# Replacements in an antibody Fv designed against acyl-CoA hydrolase

Target, a bacterial acyl-CoA hydrolase (residues unprefixed): MQQELDSKTMQHHKLVLPEHMNHQGSLFGGYLLMWIDEVAYMTANLHFPGHRFVTIALDNVEFKHRIECGEIICFLALLEKQGNTSLTYRISVTGTREQSDKLLFETRVSFVSVDDKGKKVLLKI

Starting Fv (heavy chain H:, light chain L:, each numbered sequentially): VH: QVQLQQSGAEVKKPGESLKISCKGSGYAFTSFFIGWVRQMPGKGLEWMGIINTGNSDTRYSPSFQGQVTISADKSISTAYMQWSSLKASDTAMYYCARAGYIIYHEPSQVFAGGFVIWGQGTMVTVSS VL: DIQMTQSPSTLSASVGDRVTITCRASQSINSNLAWYQQKPGKAPKLLIYQADFLASGVPSRFSGSESGTEFTLTISSLQPDDFATYYCQQYLDNIFTFGQGTKLEIK

The predicted pose of the binder on its target:
């Protein structure tokens, strides 16, 4: 189980474009949070296929580092906690060439597995 | 530091208008809903309404529909609650609170989590 | 309209006690339930969300559970800092309803 999950964990890269900038010339925090949720969601679906996941929490939303246009940033989602119907991922955002491997942001995203009516479903695959 | 700073206490007469504010700082203001909660003196908490700060879509509790207006100005990271004509029964503490984040890529506006961050409250006193 | 019935309205207890507070929804809310603590003159503080998830920075003596439409907040060993009023809140479909509150008093 754990070895199979590790083989399906991938790094995700985003190029920061002018359209992602706030009026002060740095990455708009809303895009960063959207990308974090997407990366966590994709990773959860790759780790536990056949489940419908709903995001129930996103921790620690303080922005400590500016991210500039033209930067390439890297996202990694690691499974931190697995409950009977829930998952918690730690998502790290690191710099690349300009800020080589510097941790720019870190948070946790939690999901619940549900059926088509929103009822909790046990994690099995 | 993530915080919600509310405008100061207000003393008003019935029939007067009022607009109170809730300024968010230290976080991506347009990524989270802002909710408003009333607490009458000595009473429990009552949800009044919620706003999507990114697109200004609002929902009101049925008990407050048509009684107040909730709005936001994302350029200054501030949410507002406004009365056109105050009543003595509007005397209460008013809290703003940050609710769950807004999922931009999902058509539904379902969000998880409770009200994590709360403002300090604005006391509104309405008496003749 | 989803009604939230919270009980008891007042609870007296001593430091070290295990206490439980119950909230019942008038219909299914799919675990969309939060618990808050409020002290006099202060804003509420989130304790539990999604029925049983502990909010960041909240002591582990707090826990939540659900069975059908009944939800329970448990404090395993009451501390002096825990005397406050507690509220449940449902948030299904971005509609919010608070319970009427439970005042936890020192015996």

Nothing here is measured; all structures and outcomes are the predictions of a model.

## Step 1: H:Y104V + L:Y49L

By the model's reckoning, the H:Y104V + L:Y49L variant binds more strongly than the starting design, and it becomes the baseline. In CDR-H3, the smaller valine keeps the tyrosine's contact with M34. The framework leucine only grazes I56 and A57, where L:Y49 rested, while L:F53 trades V112 for S110. These contacts do not explain the gain.

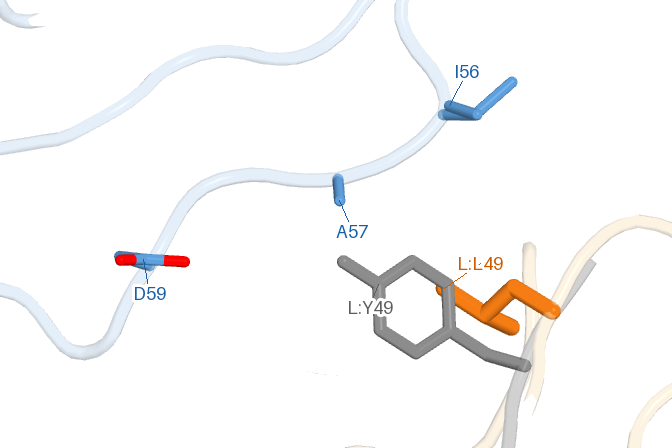
L:Y49L beside I56, A57 and D59, with the old side chain gray, the new one orange and target residues blue. Each close-up shows one of several predicted models, with close polar atoms joined by dashes; only those that persist from model to model count as bonds in the text.

## Step 2: H:Y101F + H:V116G

For the H:Y101F + H:V116G variant, predicted binding is about unchanged, and the baseline stays. Phenylalanine keeps the tyrosine's contacts with L33 and D37 and adds L58, suggesting that the hydroxyl is dispensable. Neither residue at H:116 steadily engages the target.

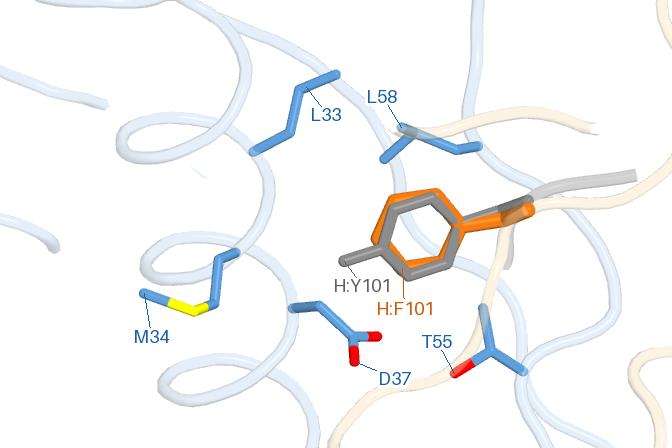
H:Y101F with target L33, M34, D37, T55 and L58.

## Step 3: L:S56L

With L:S56L in place, the binder is predicted to underperform the baseline, so the replacement is dropped. The CDR-L2 serine only brushes D59, whereas leucine lies against both D59 and R108. Covering charged groups with a side chain that cannot hydrogen-bond may cost more than the added contact returns.

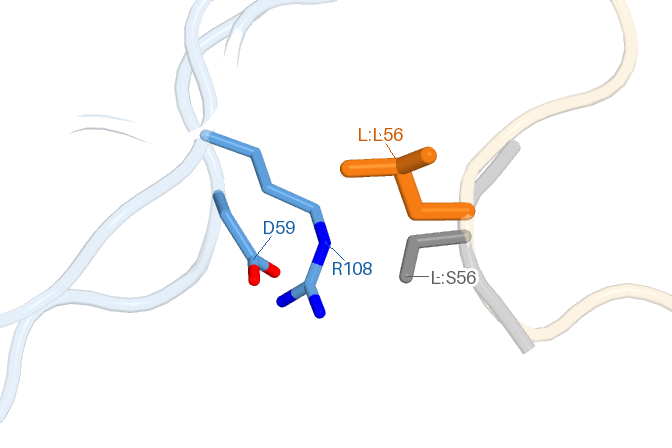
L:S56L beside target D59 and R108.

## Step 4: H:R98K + L:S56T

The model rates the H:R98K + L:S56T variant about as good a binder as the baseline, which is retained. In CDR-H3, lysine exchanges the arginine's marginal contact with L58 for a hydrogen bond to N60. Threonine hydrogen-bonds to D59, which serine hardly reaches. The new bonds may merely replace bonds to water.

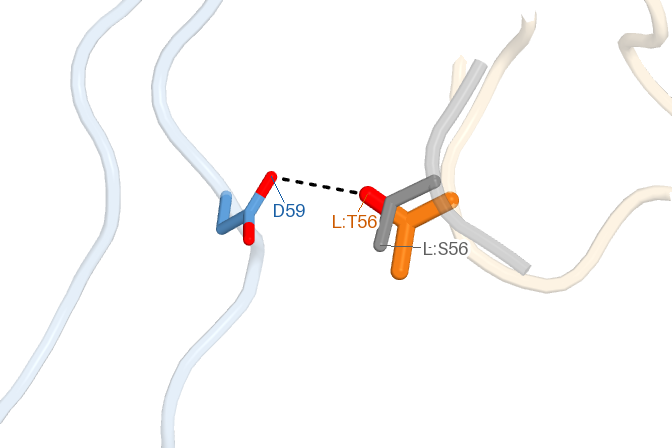
L:S56T beside target D59.

## Step 5: H:F111R + L:L49Y + L:I95T

For the H:F111R + L:L49Y + L:I95T variant, predicted binding improves, and all three are carried forward. The restored tyrosine rests on I56 and A57, which leucine only skims. H:111 in CDR-H3 and L:95 in CDR-L3 make no lasting target contact before or after. Elsewhere, H:I103 takes over the D37 contact from H:Y101 and forms a main-chain hydrogen bond with T55, in a target strand. No single replacement can be credited.

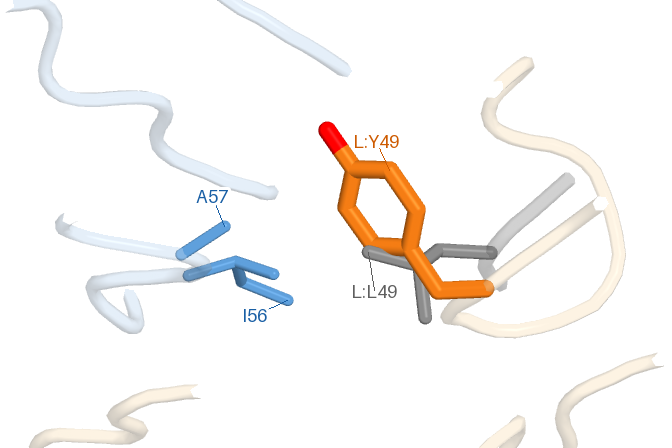
L:L49Y beside target I56 and A57.

## Step 6: H:V116N

With H:V116N in place, the binder is expected to roughly match the baseline, and valine stays. Neither side chain settles against the target, which probably explains why this CDR-H3 position tolerates a change in polarity.

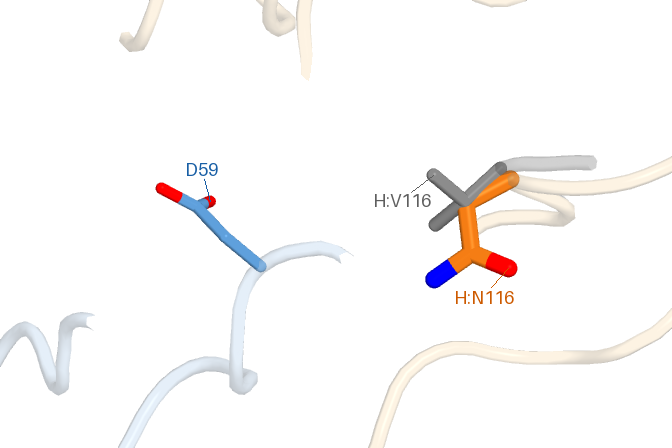
H:V116N with target D59.

## Step 7: H:T30S + H:V104R

By the model's reckoning, the H:T30S + H:V104R variant is a far weaker binder than the baseline, and it is discarded. Beforehand, H:T30 in CDR-H1 grazes F28, and H:V104 grazes V54. The variant cannot be placed reliably on the target, so its contacts are unknown. A long, charged arginine may fit poorly where valine and tyrosine are accepted, but its effect is not isolated.

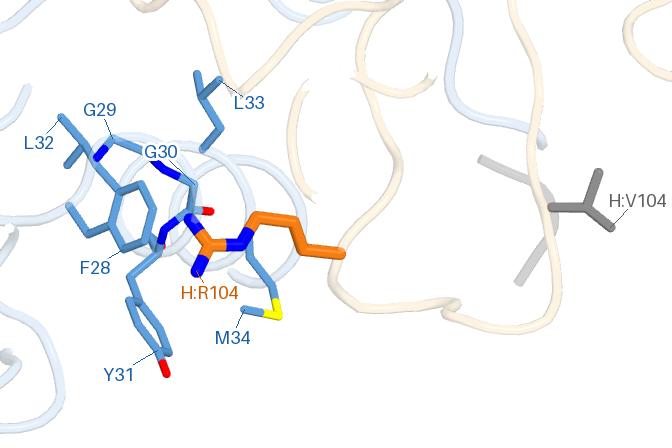
H:V104R laid onto the earlier design's pose, with target residues F28 through M34.

## Step 8: H:G26N + H:Y101G

For the H:G26N + H:Y101G variant, predicted binding deteriorates sharply, and neither replacement is kept. In the baseline, H:Y101 lies against L58 and shares a backbone hydrogen bond with A57, while H:G26 in CDR-H1 skims V61, E62 and F63. The model finds no dependable arrangement for the variant. Glycine at H:101 removes the ring and may loosen the loop, though the asparagine could also contribute.

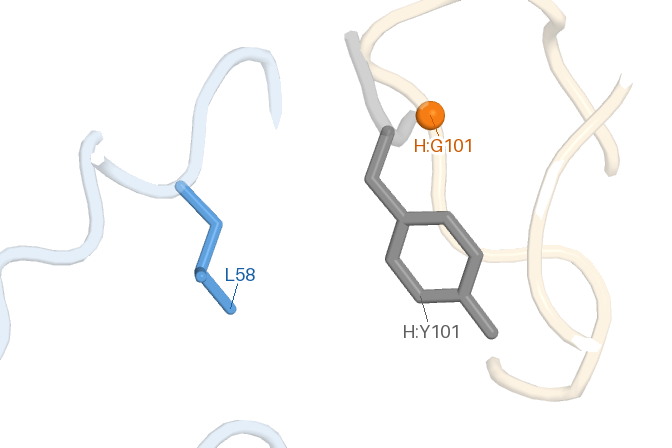
H:Y101G with target L58.

## Step 9: H:F32Y + H:Y101R

With H:F32Y + H:Y101R in place, the binder is predicted to fall far below the baseline, which stands. In CDR-H1, H:Y32 keeps the phenylalanine's contact with L33 but loses V61. H:R101 leaves A57 and L58 for L33 and a salt bridge with D37. The binder shifts, breaking the backbone bond from H:I103 to T55 and the salt bridge from H:E106 to R52. The new charge pair apparently cannot repay these losses.

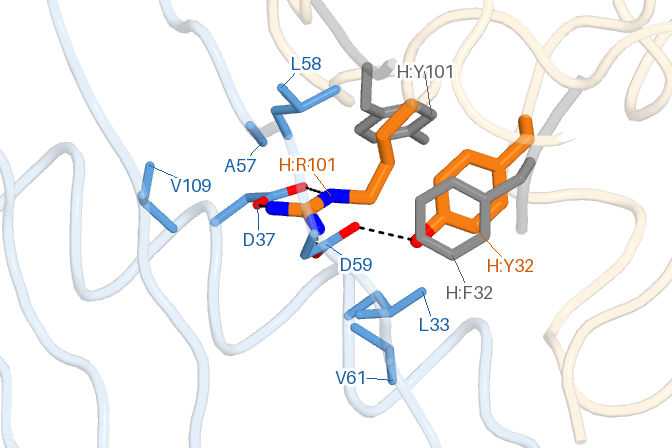
H:F32Y + H:Y101R with target residues including L33, D37, A57, L58 and V61.

## Step 10: H:Y101P + H:I117V

The model makes the H:Y101P + H:I117V variant a much weaker binder than the baseline, and it is set aside. Proline still meets L58, but the backbone bond to A57 disappears, as does that between H:I103 and T55. Its constrained backbone may disturb the pairing of CDR-H3 with the target strand. H:117 has no stable target contact in either form.

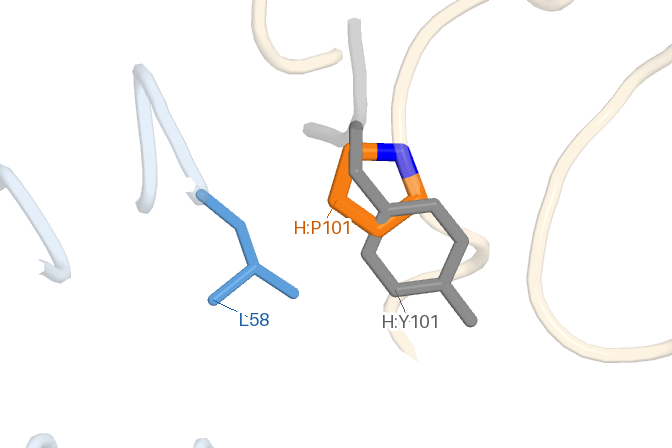
H:Y101P with target L58.

## Step 11: H:Y27D + H:I103Q + L:F53L

For the H:Y27D + H:I103Q + L:F53L variant, computed binding stays about level, leaving the baseline in place. In CDR-H1, aspartate sits against F63, which the tyrosine only brushes. Glutamine loses the isoleucine's contact with D37 but keeps both the packing and the backbone bond with T55. In CDR-L2, leucine holds S86 and gives up V112. The preserved strand pairing may explain the tolerance.

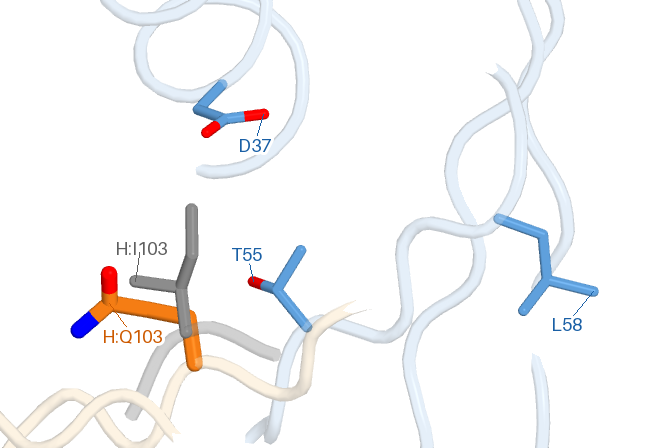
H:I103Q with target D37, T55 and L58.

## Step 12: H:Y101F + H:V104Y

With H:Y101F + H:V104Y in place, the binder is predicted to outperform the baseline, and replaces it. H:F101 keeps L58 without the backbone bond to A57, and H:Y104 rests against V54, which valine scarcely reaches. Nearby, H:H105 gains hydrogen bonds to D37 and the F53 backbone. Since H:Y101F belongs to a neutral pair in step 2, the tyrosine may matter more, but neither is tested alone.

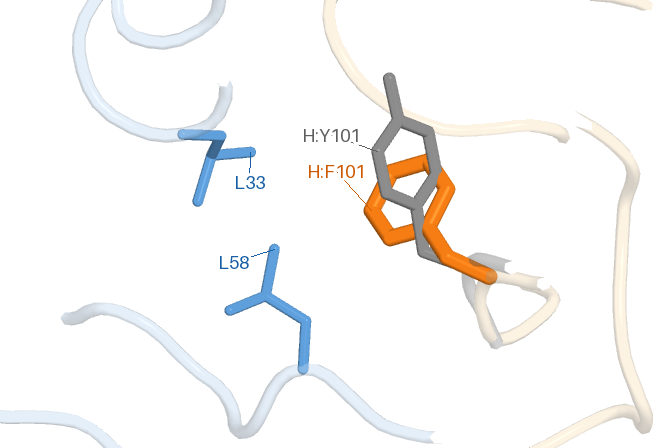
H:Y101F with target L33 and L58.

## Step 13: H:F101L + H:F115L

By the model's reckoning, the H:F101L + H:F115L variant binds about as well as the baseline, which is kept. H:L101 replaces the ring's packing against L58 with glancing contacts from T55 to L58, and H:115 has no persistent target contact either way. An aromatic ring at H:101 thus seems optional.

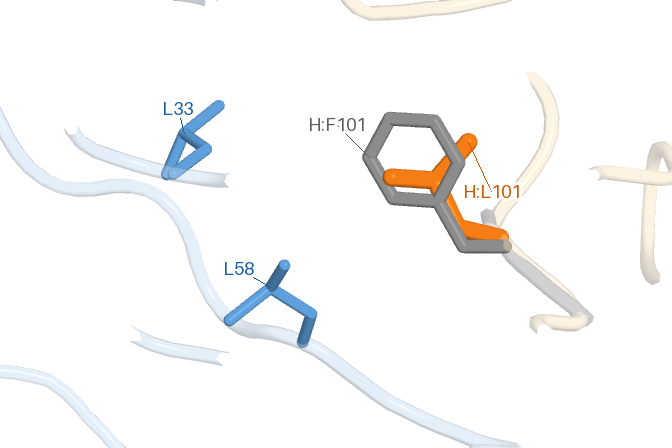
H:F101L with target L33 and L58.

## Step 14: H:I103E

For the H:I103E variant, predicted binding deteriorates greatly, so isoleucine stays. Glutamate still touches T55 but loses the backbone bond to it and the contact with D37. Its neighbors H:I102 and H:Y104 also let go of I56 and V54. Because the similarly sized glutamine is tolerated in step 11, repulsion from D37 is a plausible cause.

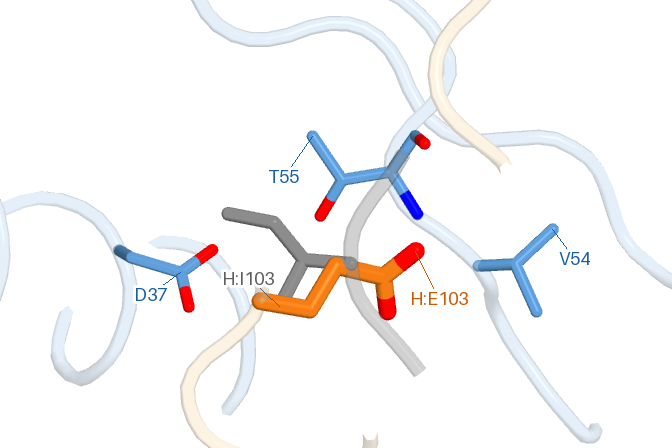
H:I103E with target D37, V54 and T55.

## Step 15: H:S31V

With H:S31V in place, the binder is expected to outperform the baseline, and the replacement is adopted. The CDR-H1 serine's hydrogen bond to the G30 backbone gives way to valine packing against G29, L32 and L33, a nonpolar helical patch that probably suits it better. The loop also gains backbone hydrogen bonds from H:G26 to N60 and from H:A28 to V61.

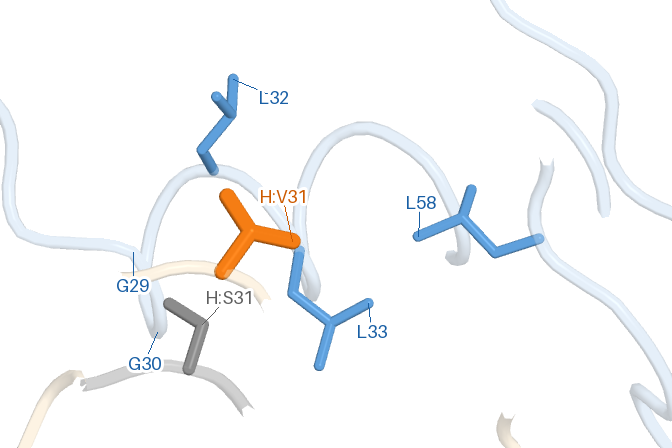
H:S31V with target G29, G30, L32, L33 and L58.

## Step 16: H:I102M + H:I103K + H:H105W

The model judges the H:I102M + H:I103K + H:H105W variant a weaker binder than the baseline, and it is dropped. Methionine preserves the I56 contact, while lysine keeps the T55 backbone bond but loses the isoleucine's packing. Tryptophan retains contacts with D37, Y41 and T55 and adds E38, yet lacks the histidine's hydrogen bonds to D37 and F53. The losses at either position could explain the decline.

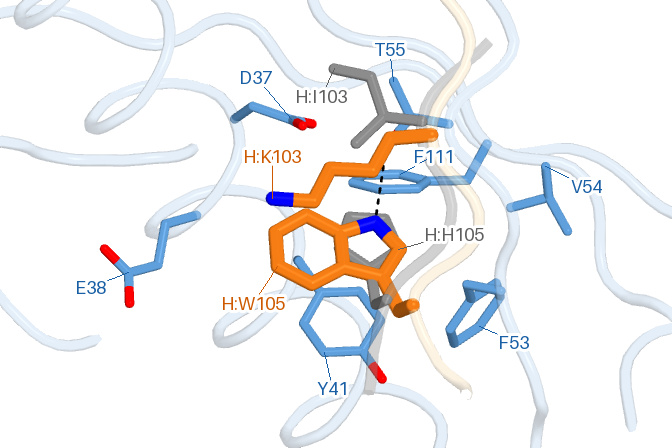
H:I103K + H:H105W with target residues including D37, E38, Y41, F53 and T55.

## H:S31V + H:Y101F + H:F111R + L:I95T

The best design comes from step 15 and is predicted to bind far better than the start. It carries these four replacements, both changes from step 1 having been reversed.

Final sequence: VH: QVQLQQSGAEVKKPGESLKISCKGSGYAFTVFFIGWVRQMPGKGLEWMGIINTGNSDTRYSPSFQGQVTISADKSISTAYMQWSSLKASDTAMYYCARAGFIIYHEPSQVRAGGFVIWGQGTMVTVSS VL: DIQMTQSPSTLSASVGDRVTITCRASQSINSNLAWYQQKPGKAPKLLIYQADFLASGVPSRFSGSESGTEFTLTISSLQPDDFATYYCQQYLDNTFTFGQGTKLEIK

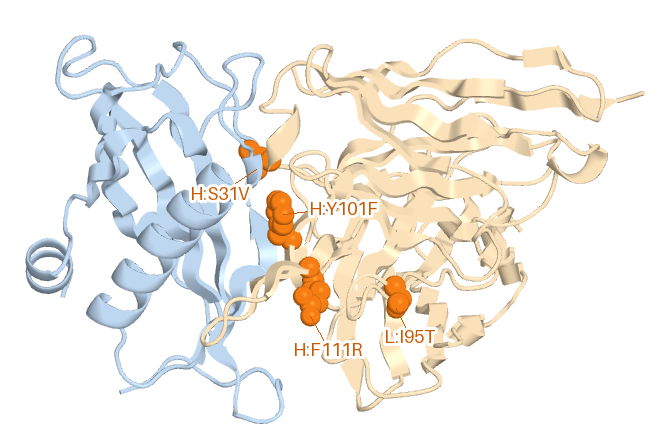
The final complex, with the target pale blue, the binder pale orange and side chains that differ from the start as orange spheres.

## What the predictions favor

The predictions favor a CDR-H3 that follows the target strand from F53 to L58, with a backbone bond between H:103 and T55. Isoleucine suits H:103, and glutamine appears tolerable. H:101 accepts phenylalanine, tyrosine or leucine near L58. The best design places tyrosine at H:104 against V54 and histidine at H:105, bonded to D37, F53 and T55.

In CDR-H1, valine at H:31 gives the only gain traced to a single replacement, while H:A28 and H:F32 cover V61. On the light chain, the aromatic L:Y49 and L:F53 meet A57 and I56, although both tolerate leucine in combination with other changes, and the acidic L:D52 and L:E66 pair with K120.

The predictions disfavor glutamate at H:103 and leucine at L:56. Less certainly, because each comes with other replacements, they disfavor glycine, proline or arginine at H:101, lysine at H:103, arginine at H:104 and tryptophan at H:105. Added bulk or charge seems a poor trade for nonpolar packing and an intact strand pairing.